Interviewer: What is the target?

Designer: Cystatin-B, also called stefin B, from the pufferfish Takifugu. It belongs to a family of cysteine protease inhibitors.

Interviewer: The binder is a nanobody, numbered sequentially along its chain rather than by an antibody scheme.

The target sequence is: METATVCVCGGWSDTMKATEEIQAKCDQLKHVIEAAEKKAFKVFKAVAYRDQIVCGTNYIVKIFVGQDLFFHVMFVETPSADGWLLLTSVIQKKDEDPLVPV

The starting nanobody is: QVQLVESGGGLVQPGGSLRLSCAASGFTFGDTSMSWVRQAPGEGFEWVSSIDKDGTVEDGDSAKGRFTTSRDDAKNTLYLQMSNLQPEDTGVYYCATVERYGKVIAITSWGQGTQVTVSS

Predicted complex (target, then binder):
Amino acid sequence: METATVCVCGGWSDTMKATEEIQAKCDQLKHVIEAAEKKAFKVFKAVAYRDQIVCGTNYIVKIFVGQDLFFHVMFVETPSADGWLLLTSVIQKKDEDPLVPV
Amino acid sequence: QVQLVESGGGLVQPGGSLRLSCAASGFTFGDTSMSWVRQAPGEGFEWVSSIDKDGTVEDGDSAKGRFTTSRDDAKNTLYLQMSNLQPEDTGVYYCATVERYGKVIAITSWGQGTQVTVSS
């Protein structure tokens, strides 16, 4: 019987609705993601995410980019006050695909 | 073509030390920022450290006080000296090339990884 431990150090959370804070982190990654995909996105909307709290926080974010196109983006945020982001994966996915860390 | 080959992993007892090496080829190593990243089985990636082309190192929390990242541009080799290893350090350690944009670090190439197992 455990109610408060769904997100323990090393465990991934359930899928959650993206927040303005998650969108702001994704906006920092936008240029790098566009370079990696060789695309320019007019729409770049975080819709869902999961996090994993370790020595920093791992994220996987579902990003809508218009025309029924989605990306699953993984990155790590450092725990320091500076908030460095390490982009580790960008994969094109469908709306129905679950967020699965890679 | 970029090639990154990690070595130096193995089985070590708690409190032990290992030195990981990453041999790089297929690109201009001296102009490239590099990172160490690790992954425990079934877990997400954890950033260990990054080193710029001028040798400036940024350490993640797991590396501070225990791990030292260095590079030898004459040998095209990235190093990770690990000390006081504990079971939670167990995982696959990857060498990666990275590009920096502001406070964003993007992995552009991955190595194959080397296994580190810390067990009594």

Which site are we discussing?

Designer: A largely hydrophobic patch comprising a helix face around target Val32, a strand around Leu86 and the adjoining loop, which holds Trp84. All structures and binding effects here are computational predictions, with no experimental measurements behind them. Each variant is compared with the reference, the best design so far. Initially that is the starting nanobody, which has no reliable pose on the target.

Interviewer: What does Ile105Pro do, in the binder's CDR3 loop?

Designer: It lowers predicted affinity. Proline restricts the backbone and removes an amide hydrogen, but neither design docks convincingly, so contacts cannot explain the drop.

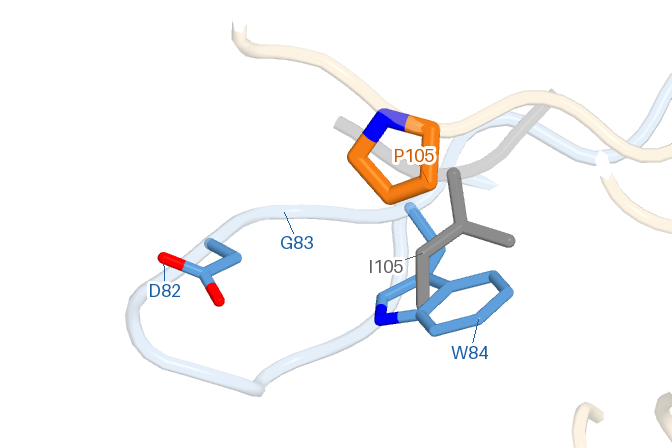
Ile105Pro near target Asp82, Gly83 and Trp84, with the old binder laid onto the new pose, the old side chain gray, the new one orange and target residues blue. Dashes in these pictures mark polar contacts in a single prediction; only those that persist from model to model count as bonds in the text.

Interviewer: And Tyr101Leu, also in CDR3?

Designer: Predicted affinity is lower here too. An aromatic ring and its hydroxyl give way to a smaller aliphatic group, but with no dependable pose before or after, the cause is unclear.

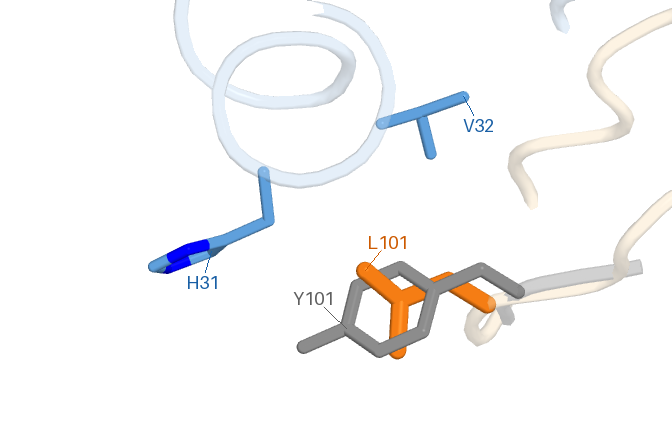
Tyr101Leu with target His31 and Val32.

Interviewer: What about Ala106Tyr, further along that loop?

Designer: Predicted affinity is higher, and a credible pose appears. Tyr106 rests against target Val32 and Ala36 on the helix and Leu87 on the strand. Its ring probably bridges a hydrophobic surface that alanine's methyl is too small to cover. This variant becomes the reference.

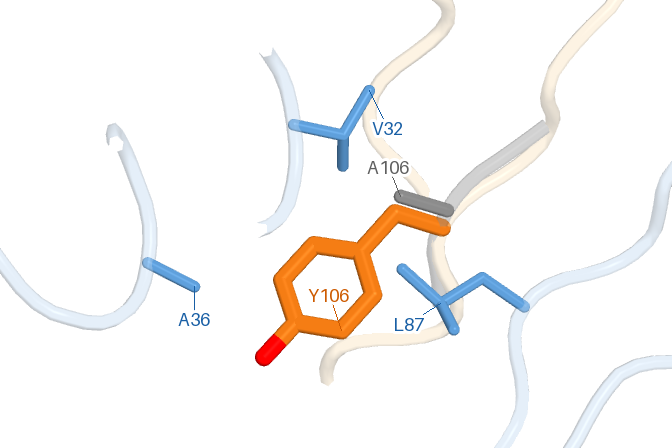
Ala106Tyr with target Val32, Ala36 and Leu87.

Interviewer: On that new reference, how does Tyr101Arg fare?

Designer: Its predicted affinity is much lower. Tyr101 lies against target Val32, whereas with arginine the binder has no clear placement. A long, positively charged side chain may be a poor match for this part of the helix.

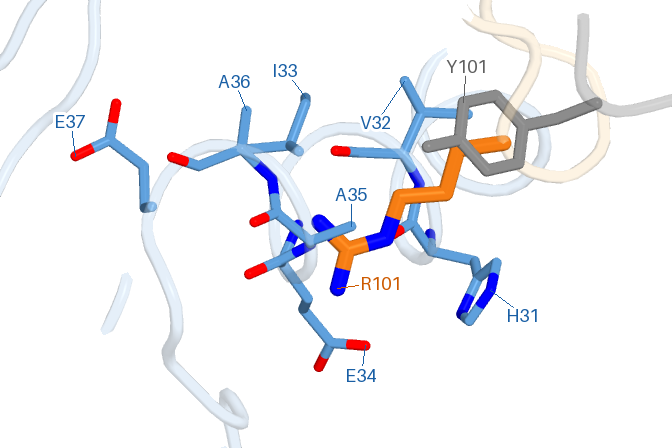
Tyr101Arg laid onto the earlier design's pose, beside the target stretch from His31 to Glu37.

Interviewer: What happens with Val104Phe in CDR3?

Designer: Predicted affinity falls sharply. Binder Val104 nestles among target Leu29, Val32 and Leu85, between helix and strand, and the pose becomes unreliable with phenylalanine. The ring is hydrophobic too, so I suspect it is simply too bulky.

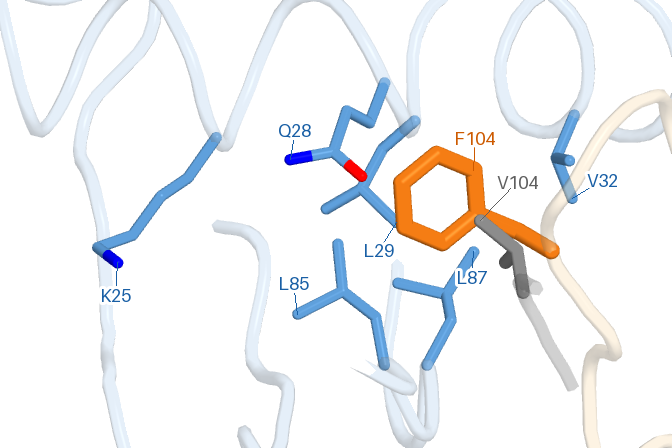
Val104Phe laid onto the earlier design's pose, with target residues including Leu29, Val32 and Leu85.

Interviewer: And Val104Thr?

Designer: Again, far lower predicted affinity, and no trustworthy pose. Threonine has nearly valine's shape but swaps a methyl for a hydroxyl. Burying that polar group among the target's leucines and valine is probably costly, so size alone seems insufficient.

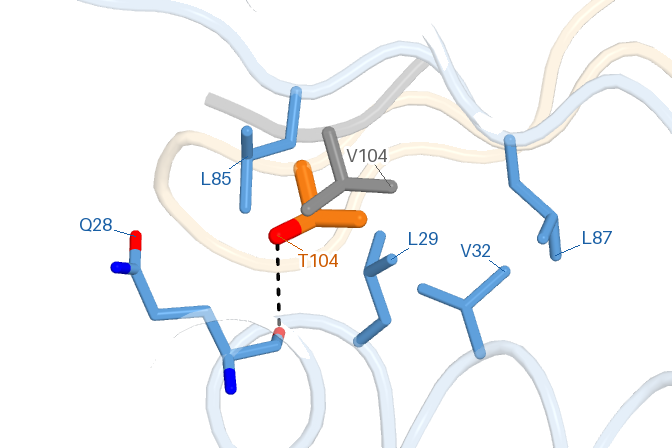
Val104Thr with target Gln28, Leu29, Val32, Leu85 and Leu87.

Interviewer: What does Ile105Arg do?

Designer: It brings a large drop in predicted affinity. Binder Ile105 packs against target Trp84 and Leu86, while its backbone hydrogen-bonds to the backbones of Leu85 and Leu87, like an added strand in a sheet. With arginine, no convincing pose remains. Its charge and length likely suit those hydrophobic neighbors poorly.

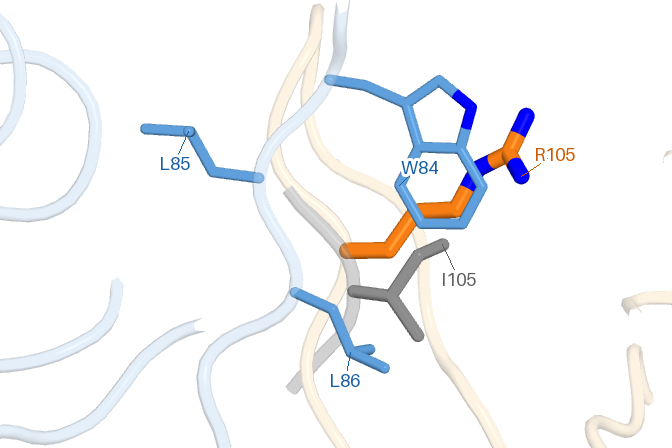
Ile105Arg with target Trp84, Leu85 and Leu86.

Interviewer: How about Arg100Lys, earlier in CDR3?

Designer: Predicted affinity is essentially unchanged. Arg100 leans on target Trp84, while lysine keeps the positive charge but makes no consistent target contact. The binder's framework Trp47 also loses its contact with target Thr78. Neither loss seems to matter much, and the reference stays.

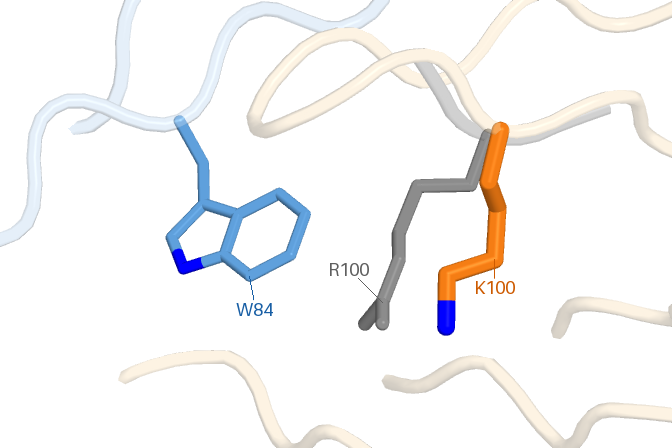
Arg100Lys with target Trp84.

Interviewer: What comes of Val104Met?

Designer: Much lower predicted affinity. Valine's fit against target Leu29, Val32 and Leu85 gives way to an uncertain pose. Methionine is nonpolar and flexible, but it is longer and unbranched, which suggests this spot needs a compact shape as well as hydrophobicity.

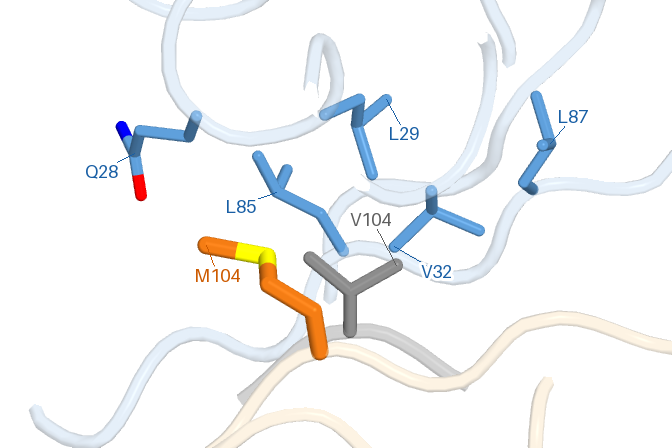
Val104Met with target Gln28, Leu29, Val32, Leu85 and Leu87.

Interviewer: What does Tyr101Leu do now that Tyr106 is present?

Designer: Predicted affinity is far lower than the reference's. Tyrosine touches target Val32, and with leucine the binder no longer settles on the site. Leucine could in principle pack against a valine, so hydrophobicity alone is apparently not what this position needs.

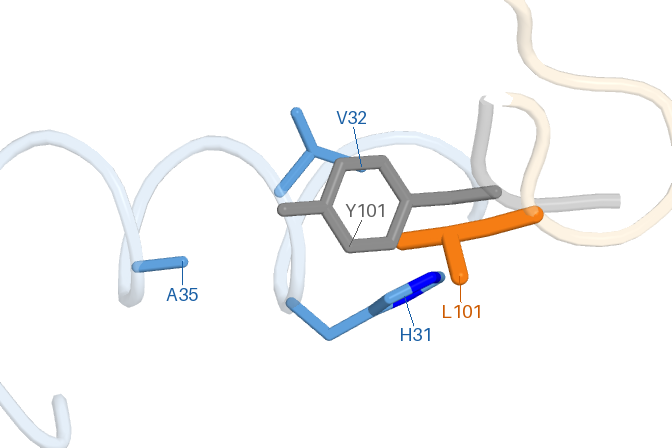
Tyr101Leu with target His31, Val32 and Ala35.

Interviewer: And Tyr106Lys?

Designer: That lowers predicted affinity greatly. The ring spanning target Val32, Ala36 and Leu87 is gone, and so is the credible pose. Lysine has reach, but its slim chain and charged tip probably cannot stand in for a broad aromatic face.

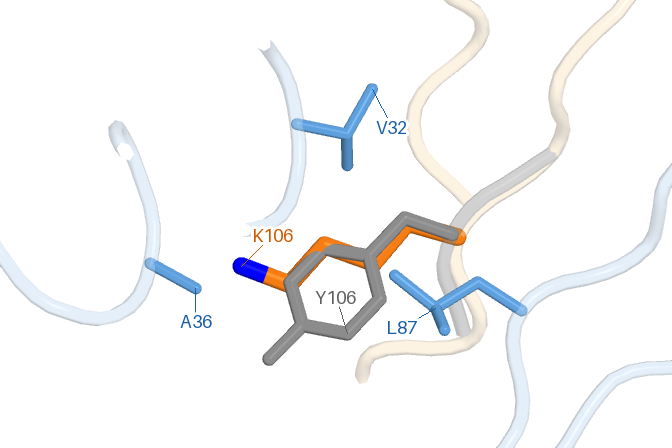
Tyr106Lys with target Val32, Ala36 and Leu87.

Interviewer: How does Ile105Thr turn out?

Designer: Predicted affinity is much lower, with no reliable docking. Threonine keeps isoleucine's branching next to the backbone, which generally favors strands, but it is smaller and polar. The backbone pairing may depend on good nonpolar packing against target Trp84 and Leu86.

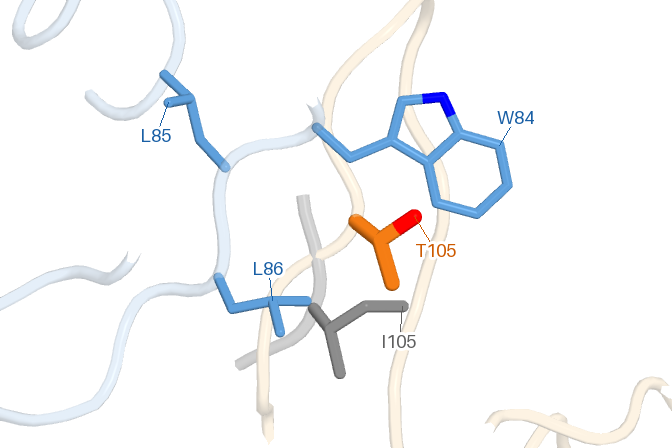
Ile105Thr with target Trp84, Leu85 and Leu86.

Interviewer: What about Arg100Leu?

Designer: It gives higher predicted affinity and becomes the reference. Leucine loses arginine's contact with target Trp84 and has no steady target partner itself. Elsewhere, binder Asp61 gains a hydrogen bond to target Ser80, though it also comes close to the like-charged Asp82. Binder Lys103 now packs against target Gly83, while Val104 loses touch with Leu85.

Interviewer: How can a residue matter without touching the target?

Designer: Possibly by shaping how CDR3 sits. Lysine also gives up the Trp84 contact yet brings no gain, so removing the charge or adding leucine's shape may be what counts. The contacts do not settle it.

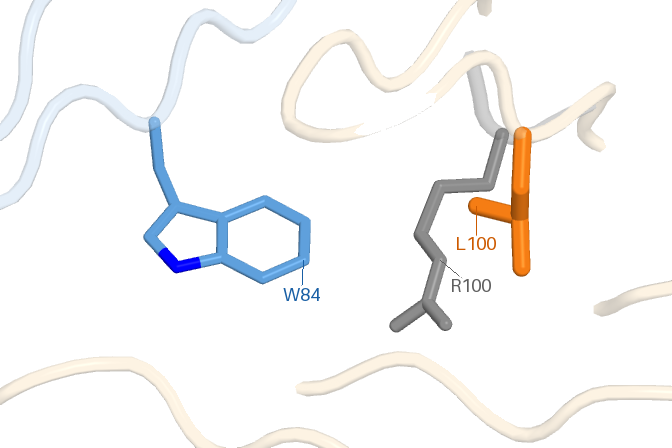
Arg100Leu with target Trp84.

Interviewer: With Leu100 in place, what does Ile105Leu do?

Designer: Predicted affinity drops steeply. Leucine retains the packing against target Trp84 and Leu86 and the backbone bonds to Leu85 and Leu87. The losses lie elsewhere: binder Val37 with target Leu86, Asp61 with Ser80, and Lys103 with Gly83. I infer that moving the side chain's branch point shifts the wider fit, even though the local partners are the same.

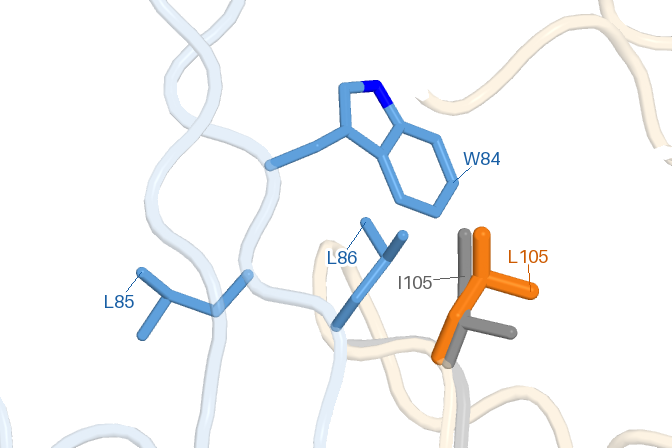
Ile105Leu with target Trp84, Leu85 and Leu86.

Interviewer: And Val104Gln?

Designer: The result is far lower predicted affinity. In this reference, valine sits against target Leu29 and Val32, and glutamine leaves the pose undetermined. It adds both length and polarity, each of which seems unwelcome here.

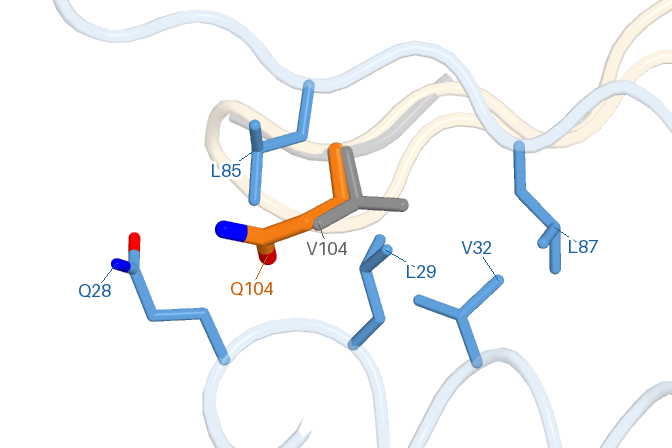
Val104Gln with target Gln28, Leu29, Val32, Leu85 and Leu87.

Interviewer: What about Val104Asn?

Designer: Predicted affinity is also much lower, again without a dependable pose. Asparagine is shorter than glutamine, but its amide still needs hydrogen-bond partners that the side chains of target Leu29 and Val32 cannot supply. As with threonine, polarity is the likely problem.

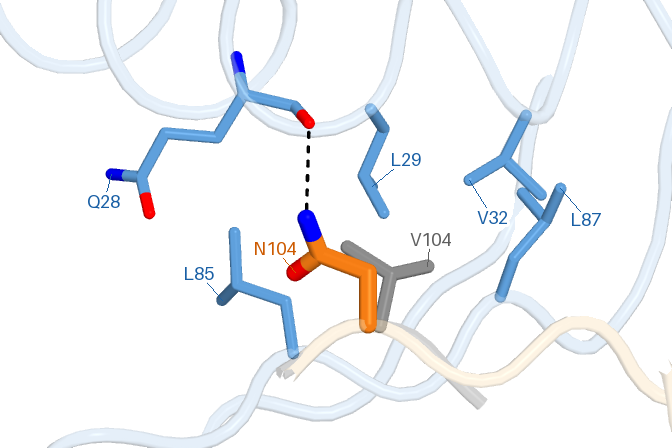
Val104Asn with target Gln28, Leu29, Val32, Leu85 and Leu87.

Interviewer: What does Tyr101Asp do?

Designer: It raises predicted affinity, and this variant becomes the reference. Here Tyr101 packs against target His31 and Val32. Aspartate keeps the Val32 contact and forms a hydrogen bond to His31. A short carboxylate plausibly suits the histidine, offering an acceptor that neither the leucine nor the arginine side chain has.

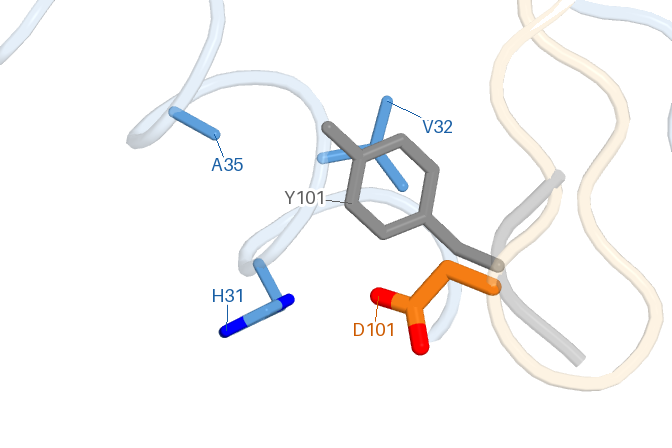
Tyr101Asp with target His31, Val32 and Ala35.

Interviewer: Which design is best overall?

Designer: The one carrying Ala106Tyr, Arg100Leu and Tyr101Asp. Its predicted affinity is far higher than the starting nanobody's, although the modelled interface is only moderately certain.

Its sequence is: QVQLVESGGGLVQPGGSLRLSCAASGFTFGDTSMSWVRQAPGEGFEWVSSIDKDGTVEDGDSAKGRFTTSRDDAKNTLYLQMSNLQPEDTGVYYCATVELDGKVIYITSWGQGTQVTVSS

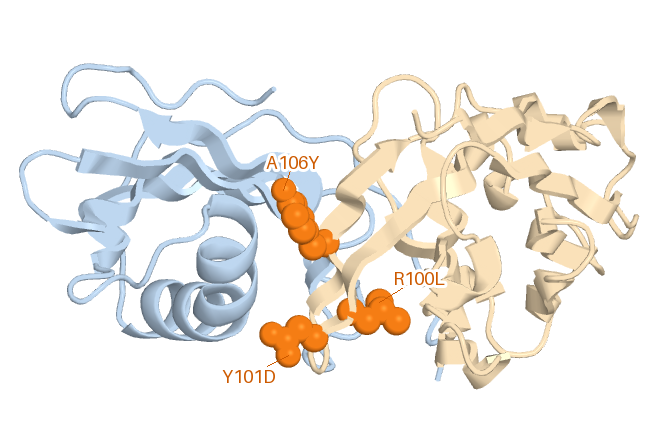
The whole final complex, with the target pale blue, the binder pale orange and the side chains that differ from the start as orange spheres.

Interviewer: So what does this target want from a binder?

Designer: The predictions favor a CDR3 that pairs with the target's strand and covers the neighboring helix. The backbones of binder Lys103, Ile105 and Ile107 hydrogen-bond to target Leu85 and Leu87. Around that pairing, the preferred side chains are a compact, nonpolar valine at 104 against target Gln28, Leu29 and Val32, isoleucine at 105 against Trp84 and Leu86, and a broad tyrosine ring at 106 across Val32, Ala36 and Leu87.

They also favor aspartate at binder position 101, beside target His31, and leucine at 100, whose benefit appears indirect. Binder Val37, Trp47, Glu58 and Asp61 extend the interface over the strand and loop, though no variant tests them directly.

Interviewer: And what should a designer avoid?

Designer: The predictions disfavor polar or larger side chains at 104, lysine or alanine at 106, and arginine or leucine at 101. At 105 they disfavor proline, arginine, threonine and even leucine, so on this hydrophobic patch, exact shape appears to matter along with chemistry.